User: The target is the phage gp6-like head-tail connector protein from Microbulbifer: MIFDLALVKKQLIVDHSEEDEYIQSLCIAAEQAFNNYCSRTLFATDADLSGAPENAVLLTESIQLGAMVLVGSWYENREGGRKLPMPTRLLWDPYRWLNV

The starting antibody Fv is: VH: EVQLVESGPALVKPTQTLTLTCSFSGFSLSTDDNGVSWIRQPPGKALEWLALILNVGPGDYITYSSSLKTRLTISKDTSKSQVVLTMTNMDPVDTATYYCARAVISEPVLQILLDLWGRGTLVTVSS VL: QPVLTQPPSASGTPGQRVTISCSGSSSIFGRFYLSWYQQVPGTAPKLLIYGNSNRPSGVPDRFSGSKSATSASLAISGLQSEDEADYYCAAFDTGRVPSWVFGGGTKLTVL

Predicted structure:
């Protein structure tokens, strides 16, 4: 899991562990959402990219913030809209892989 | 009508902590995709960005100028429609007019803008 | 850290067209939209141009903006004495850490 559960819980203002598995599942889904939206393969900030796919990208604060916005949106509304929040799109757009 | 007004001390002594308040109306940091940014301008010099607090759903995103990050803290009180900037260890070189401004995300051009600014408050750092 | 570079000054006479440049690295300039801010001396800045070329409501159409891979320009046609101000280009850099980057500003004098 690339996104830090403790950091995400802090952003959500969640101070208990009763929903940790659910929040972890949202973080994993947010990673997939980033990879799909950007056509990228996301890696942890300190990952070694030797042999990684051409579309590999290291985690940045901008990518992480976009994910936390998305996770927060899903946490507040478990039916969740299909559109990415505008702040998520703002932060992730520069990382989109342009394959012509 | 959207308005932002800066308030705080006009004079601060070296090493003291500066606390500035941005009081705003006409938008919300709890229900809108908005933020507040602090920018300063030393007399006769260029604009220098300090901090941003951006409403990103259940929480906020906060980012600081990299050169000043260790001295800055930004926070909000949505019930009072206020944003507070704290800057530690003030020095005479920090003498400037301090502005708060509304940050908005535009469409269809997906960009963040400082679309409305307060009138600014001059802070002088002197013995 | 990205830098936006502007000439420190520019000048023109009433009725002329003046351009103010803003330059930066191609890797950053090609990814971010530019905005321009006008600051009349003694007043707060105001948003003049966003999305490289769009004018907010209330900004006269004699102000226009453009951007290429490495530079942007603010053009002022039909120059007026009230256009004497400082002009700043800016971008919100969403690279590693989200932050605003401002140019150093250009002082426009109307002769």
């Amino acid at each position: 899991m690339i996104f830090d559960l403790a950091l995400v819980k802090k952003q959500l203002i969640v101070d208990h562990s009763e929903e940790d598995e659910y929040i972890q599942s949202l973080c994993i889904a947010a990673e997939q959402a980033f990879n799909n939206y950007c056509s990228r393969t996301l890696f942890a900030t300190d990952a070694d990219l030797s042999g990684a796919p051409e579309n590999a990208v290291l985690l940045t604060e901008s990518i992480q913030l976009g994910a936390m916005v998305l996770v927060g949106s899903w946490y507040e509304n478990r039916e969740g809209g299909r559109k990415l929040p505008m702040p998520t799109r703002l932060l992730w757009d520069p990382y989109r892989w342009l394959n012509v | 009508e959207v308005q932002l007004v800066e308030s705080g001390p006009a004079l601060v002594k070296p090493t003291q902590t500066l606390t500035l308040t941005c009081s705003f109306s006409g938008f919300s940091l709890s229900t809108d995709d908005n933020g507040v940014s602090w920018i300063r301008q030393p007399p006769g010099k260029a604009l220098e960005w300090l901090a941003l607090i951006l409403n990103v759903g259940p929480g906020d995103y906060i980012t600081y100028s990299s050169s000043l990050k260790t001295r800055l803290t930004i926070s909000k009180d949505t019930s009072k429609s206020q944003v507070v900037l704290t800057m530690t260890n003030m020095d005479p070189v920090d003498t400037a007019t301090y502005y708060c401004a509304r940050a908005v995300i535009s469409e269809p051009v997906l960009q963040i803008l400082l679309d409305l600014w307060g009138r600014g408050t001059l802070v002088t750092v002197s013995s | 850290q990205p830098v936006l570079t502007q000439p420190p000054s520019a000048s023109g006479t009433p009725g002329q067209r003046v351009t103010i440049s803003c330059s930066g690295s191609s890797s950053i300039f090609g990814r971010f939209y530019l905005s321009w801010y006008q600051q009349v001396p003694g007043t707060a800045p105001k948003l003049l141009i966003y999305g490289n070329s769009n004018r907010p409501s209330g900004v006269p159409d004699r102000f226009s903006g453009s951007k290429s891979a490495t530079s942007a320009s603010l053009a002022i046609s039909g120059l007026q004495s009230e256009d004497e101000a400082d002009y700043y280009c800016a971008a919100f850099d969403t690279g590693r850490v989200p932050s605003w980057v401002f140019g150093g500003g250009t002082k426009l004098t109307v002769l």

Where does it sit?

Model: On a mostly helical surface. The heavy chain covers target L65, V69 and G72 and the nonpolar patch of M86, P87 and L90, while the light chain reaches target E61, S62, L91, P94 and Y95. Numbering is sequential along each chain. Every structure and outcome here is a computed prediction, with no binding measurements behind it.

User: What does heavy D33N/light G95L do?

Model: This mutant ranks better and becomes the current lead. Heavy N33 sheds a charge, keeps target P87 and adds M86. Light L95 loses glycine's backbone hydrogen bond to target S62 but keeps the one to Y95, and lays its side chain against that tyrosine. Extra nonpolar contact may explain the gain, though neither replacement is isolated.

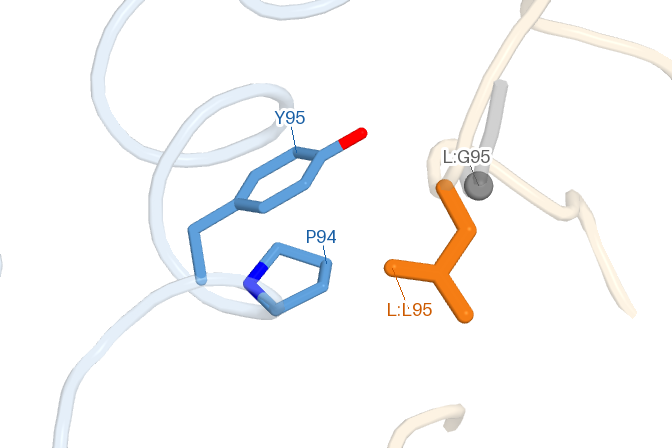
Light G95L near target P94 and Y95, with the old side chain gray, the new one orange and target residues blue. In every panel, a dashed line is a polar contact in that particular model; the text goes by what most predictions agree on, which may be fewer bonds.

User: And heavy I112L/light R96E?

Model: It ranks about the same, so the lead stays. Either side chain at heavy 112 only grazes target L90. Light 96 keeps its backbone bonds to target E61 and S62 and adds one to Y95. Working through the backbone may be why it tolerates charge reversal.

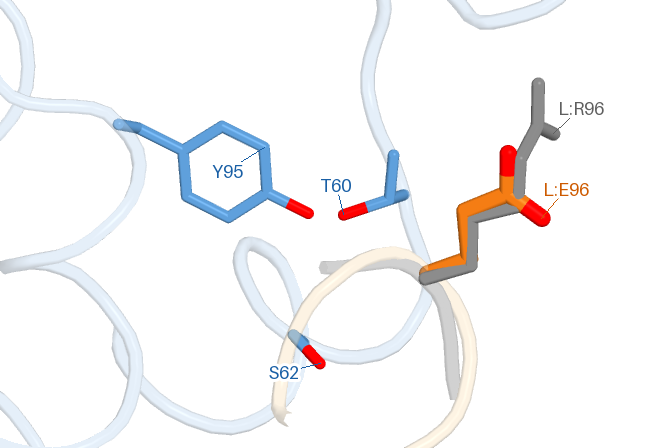
Light R96E with target T60, S62 and Y95.

User: What about heavy N33K/light R96E?

Model: No real change is predicted. Heavy K33 retains target P87 but loses M86. Light E96 trades its backbone bond with target E61 for one to Y95 and touches T60, still holding S62.

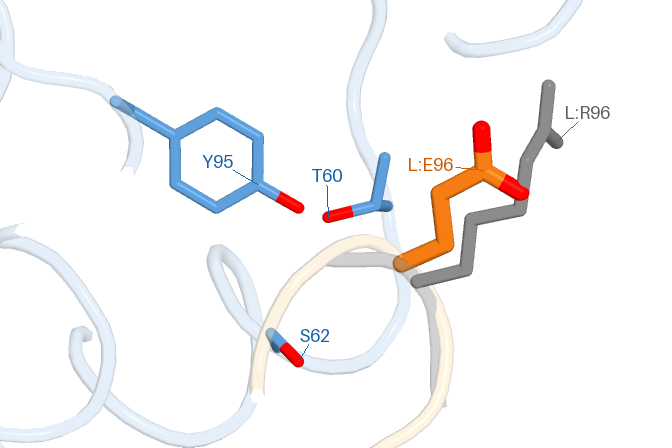
Light R96E beside target T60, S62 and Y95.

User: How does heavy L110I/light R96M fare?

Model: It ranks level with the current lead. Heavy I110 adds target L90 to leucine's contacts with M86 and R89, so either branched nonpolar side chain seems to suit. Light M96 loses the bond to target E61 but keeps its backbone on S62.

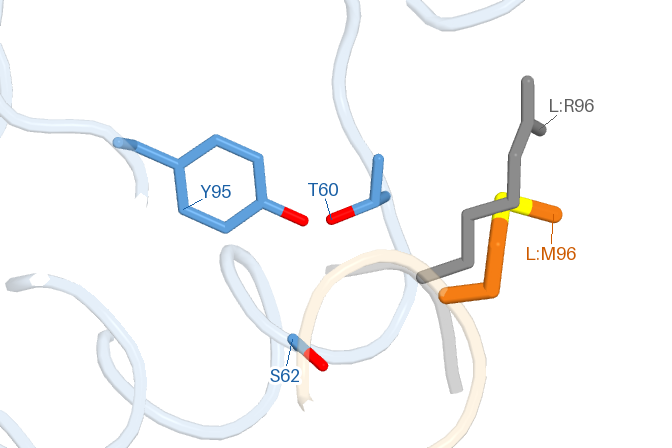
Light R96M with target T60, S62 and Y95.

User: What happens with heavy V56T/G59F?

Model: It is predicted to boost binding greatly and becomes the current lead. Heavy T56 touches target V69 and P87 as valine does. Glycine at heavy 59 only brushes target Q11, whereas phenylalanine nestles among Q11, L12, L65, M68 and V69. Filling that largely hydrophobic pocket probably outweighs the loss of backbone bonds from heavy P58 and D60 to target Q11, although threonine may contribute.

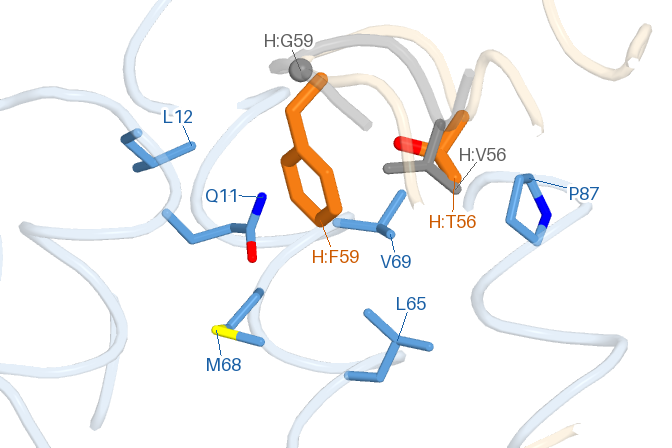
Heavy G59F and V56T with target Q11, L12, L65, M68, V69 and P87.

User: Heavy I112P/light F32Y?

Model: This is expected to hurt badly. Heavy 112 loses target L90, and light 32 leaves target P94 to skim V100. The antibody settles differently, and heavy F59 loses target L12. Proline may distort CDR-H3, or the tyrosine hydroxyl may fit poorly.

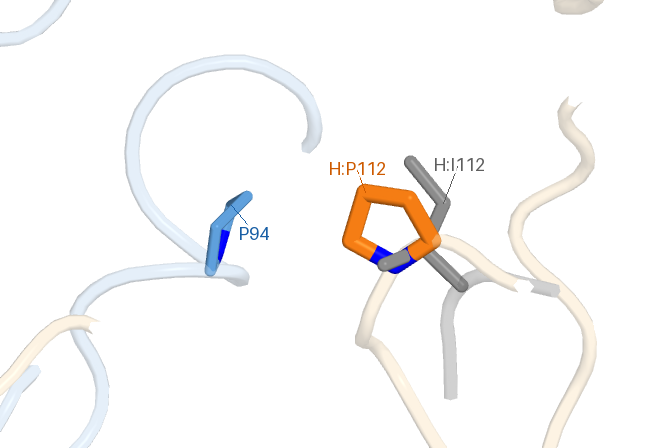
Heavy I112P with target P94, the old binder laid onto the new pose.

User: What of heavy I112L/light P56R?

Model: The ranking holds steady. Leucine at heavy 112 meets target L90 more lightly than isoleucine, and heavy L110 loses that contact, apparently at little cost. Light 56 has no lasting contact with the target either way.

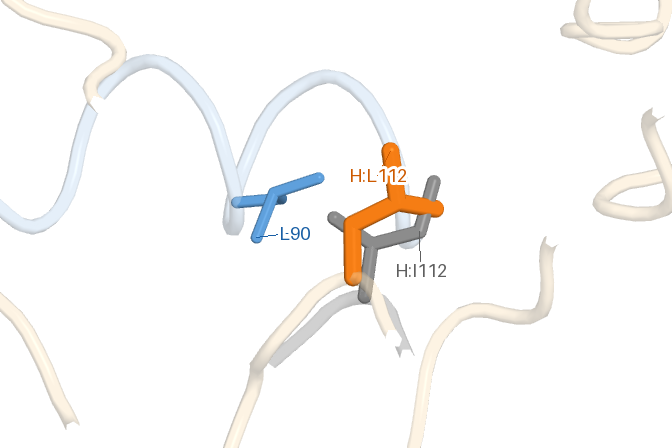
Heavy I112L with target L90.

User: And heavy P58Y/S106L?

Model: It ranks far worse. Heavy Y58 keeps proline's contacts with target V69 and G72 and adds S73, but neighbouring heavy F59 loses target L12. Heavy 106 gives up its faint touch on target M86. Proline may shape the loop that seats F59, though either replacement could be responsible.

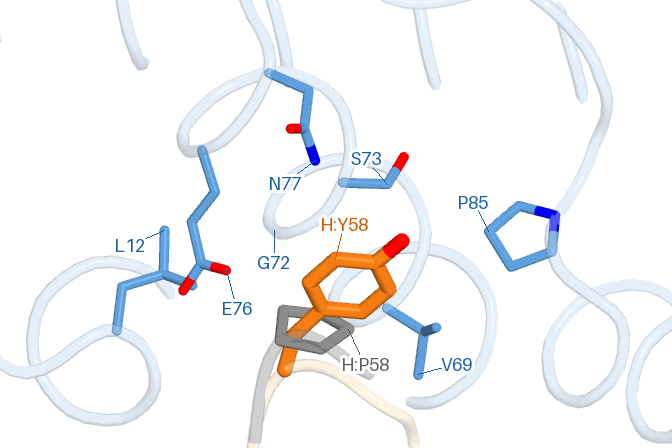
Heavy P58Y with target L12, V69, G72, S73, E76, N77 and P85.

User: What does light F32S/P98F do?

Model: It is expected neither to help nor to hurt. Light S32 loses target P94. Light F98 rests against target L65, L90 and L91, where proline only grazes S62, L65 and L91, while light T94 loses target L91. The gains and losses may cancel.

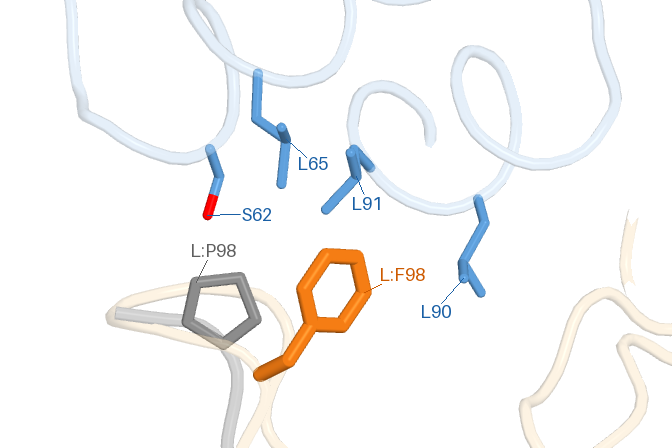
Light P98F with target S62, L65, L90 and L91.

User: How about heavy P58F/I105Y?

Model: The prediction is sharply diminished binding. Heavy F58 extends beyond target V69 and G72 to S73 and E76, and heavy Y105 keeps isoleucine's contacts with M86, P87 and L90. However, heavy N33 loses target M86 and P87, and heavy F59 loses L12. The larger rings may displace useful neighbours.

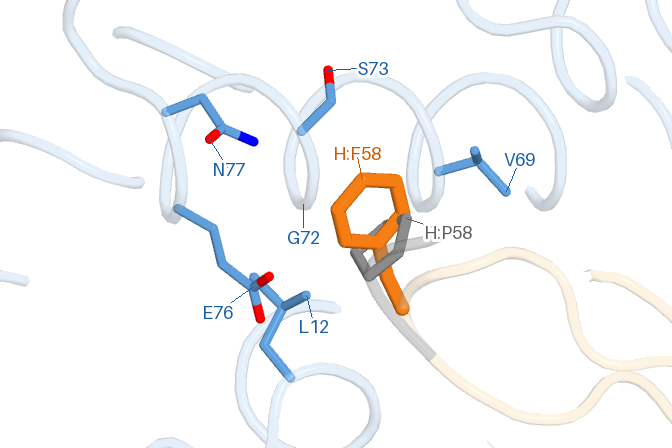
Heavy P58F with target L12, V69, G72, S73, E76 and N77.

User: Heavy Y61N/I105V?

Model: This mutant ranks much worse. Heavy 61 exchanges target L65 for L91 and a hydrogen bond to S62. The shorter heavy V105 keeps only target L90, losing M86 and P87. The antibody moves on the target, suggesting that one or both original side chains help position it.

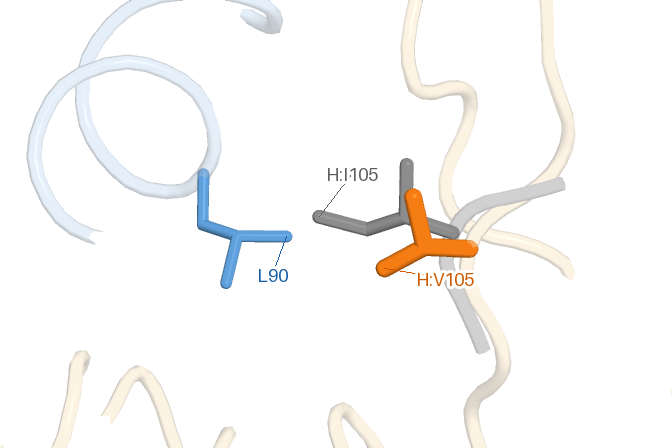
Heavy I105V with target L90, the old binder laid onto the new pose.

User: What about heavy F59S/light V97N?

Model: It is expected to hurt considerably. Heavy S59 hydrogen-bonds to target Q11 but abandons L12, L65, M68 and V69, and heavy E107 loses a salt bridge to target R89. Light 97 only brushes target E61, with asparagine also skimming S62. The emptied pocket is the likelier cause.

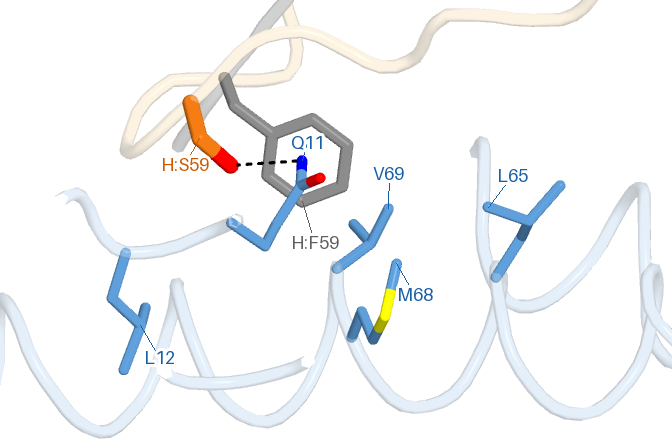
Heavy F59S with target Q11, L12, L65, M68 and V69.

User: And heavy F59W/light R96G?

Model: It ranks far below the current lead. Tryptophan keeps target Q11, M68 and V69 but misses L12 and L65, while light G96 still bonds to target S62 through its backbone and adds Y95. Since light 96 tolerates other replacements, the likelier problem is an indole that fits the pocket poorly.

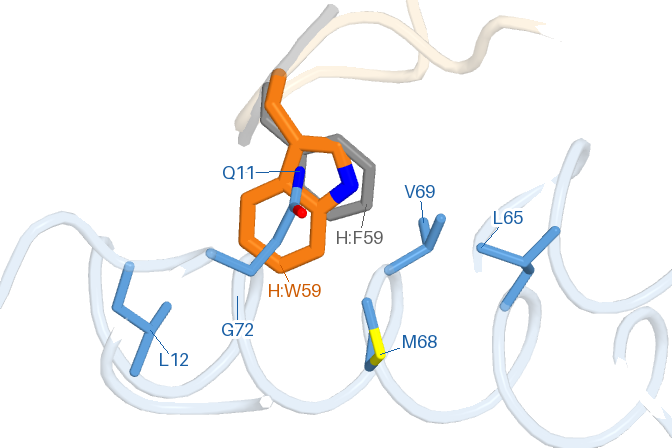
Heavy F59W with target Q11, L12, L65, M68, V69 and G72.

User: How does heavy N33F/light L95M compare?

Model: It ranks about equally. Heavy F33 touches target M86 and P87 as asparagine does, and light M95 takes leucine's place against target Y95. Both positions appear to allow some variety.

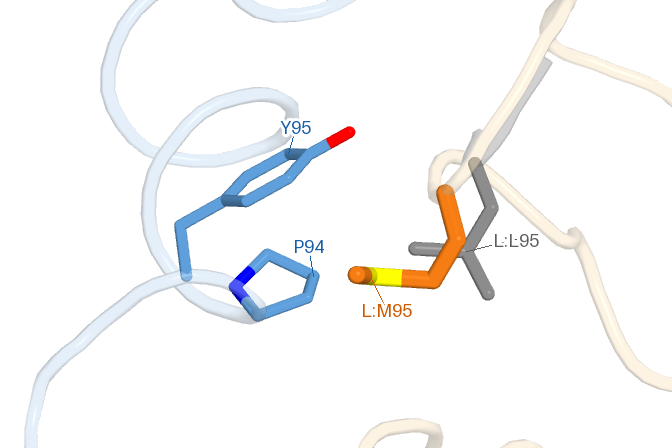
Light L95M with target P94 and Y95.

User: What happens with heavy P58L/S106I?

Model: Binding is predicted to diminish steeply. Heavy L58 keeps target G72, drops V69 and reaches E76 and L12, while heavy F59 loses L12. Heavy 106 only grazes target M86 before and after. Every replacement of heavy P58 so far accompanies that loss at F59, which points toward proline, though none is made alone.

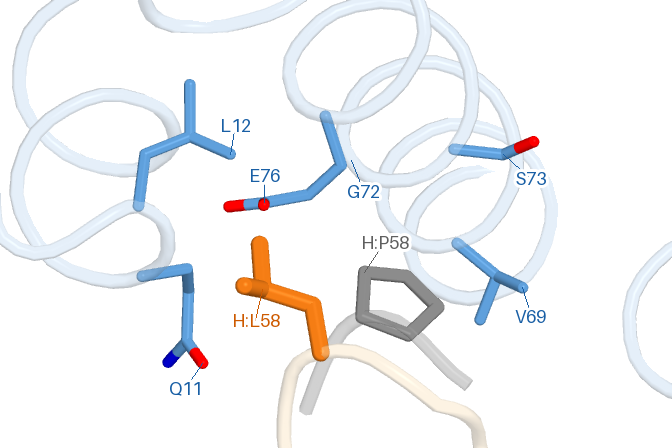
Heavy P58L with target Q11, L12, V69, G72, S73 and E76.

User: Light R31K/Y33K?

Model: This is expected to help, and it becomes the current lead. Light K31 keeps arginine's contact with target P94 and hydrogen-bonds to its backbone, though it lies near the like-charged target R40. Light 33 stays clear of the target either way, and heavy L110 gains target M86. These contacts don't clearly explain the improvement.

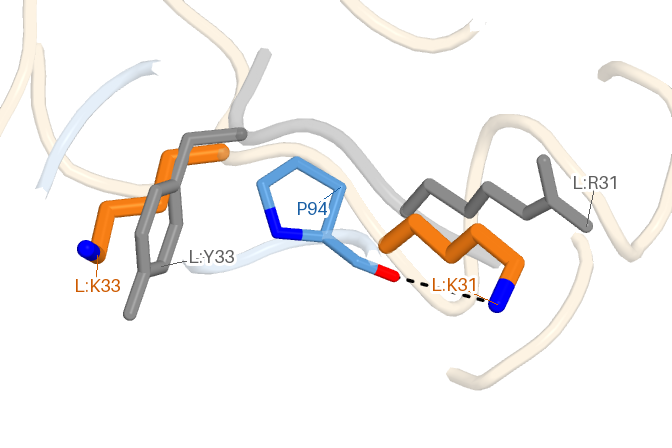
Light R31K and Y33K with target P94.

User: What of heavy D32E/light F92Y?

Model: It ranks worse. Heavy 32 makes no lasting target contact in either form, and both rings at light 92 lie against target L90. Burying a hydroxyl might be costly, but the contacts leave the cause open.

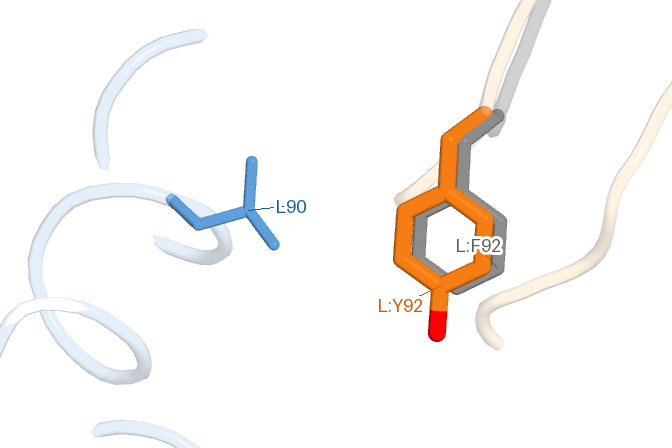
Light F92Y with target L90.

User: And light F29I/R96G?

Model: The ranking is essentially unchanged. Light 29 stays off the target. Light G96 keeps the backbone bonds to target S62 and adds one to Y95, while light L95 loses its own bond to that tyrosine. The side chain at light 96 seems dispensable, which strengthens the case against tryptophan at heavy 59.

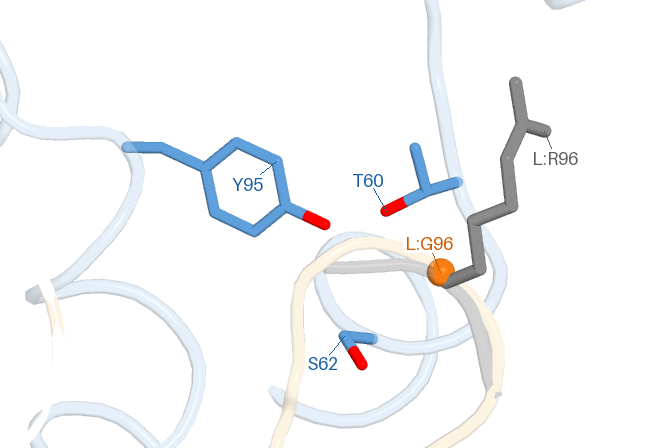
Light R96G with target T60, S62 and Y95.

User: Which design is best overall?

Model: The one carrying heavy D33N/V56T/G59F and light R31K/Y33K/G95L. It ranks far better than the start, and its interface is predicted with confidence.

Its sequences are: VH: EVQLVESGPALVKPTQTLTLTCSFSGFSLSTDNNGVSWIRQPPGKALEWLALILNTGPFDYITYSSSLKTRLTISKDTSKSQVVLTMTNMDPVDTATYYCARAVISEPVLQILLDLWGRGTLVTVSS VL: QPVLTQPPSASGTPGQRVTISCSGSSSIFGKFKLSWYQQVPGTAPKLLIYGNSNRPSGVPDRFSGSKSATSASLAISGLQSEDEADYYCAAFDTLRVPSWVFGGGTKLTVL

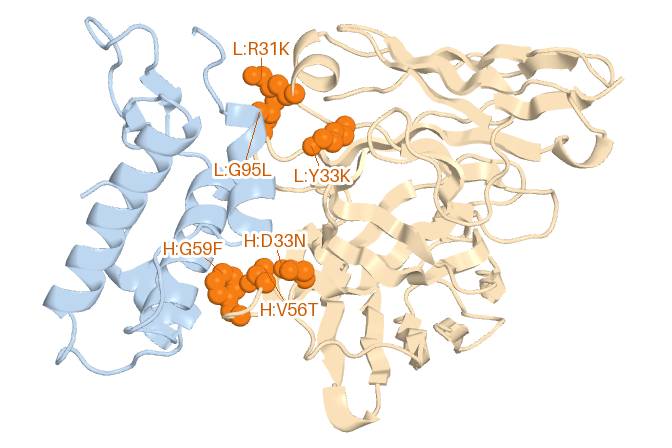
The whole final complex, target pale blue and binder pale orange, with side chains that differ from the start as orange spheres.

User: What does this target want from a binder?

Model: The predictions favor nonpolar side chains of the proper shape. The clearest case is phenylalanine at heavy 59, in the pocket of target Q11, L12, L65, M68 and V69, with proline beside it at heavy 58 and tyrosine at heavy 61 against target L65. The target patch of M86, P87 and L90 suits aliphatic residues: isoleucine at heavy 105, and leucine or isoleucine at heavy 110 and 112. Heavy E107 pairs with target R89.

On the light chain, they favor backbone hydrogen bonds from positions 94 to 96 to target S62 and Y95, leucine or methionine at 95, phenylalanine at 92 against target L90, and the lysine pair at 31 and 33. Light 96 and heavy 33 accept varied side chains.

The replacements to avoid, bearing in mind that each comes paired with another, are serine or tryptophan at heavy 59, bulky residues at heavy 58, proline at heavy 112, asparagine at heavy 61, and valine or tyrosine at heavy 105. Added contact is a poor trade in these predictions when it pulls heavy F59 away from target L12.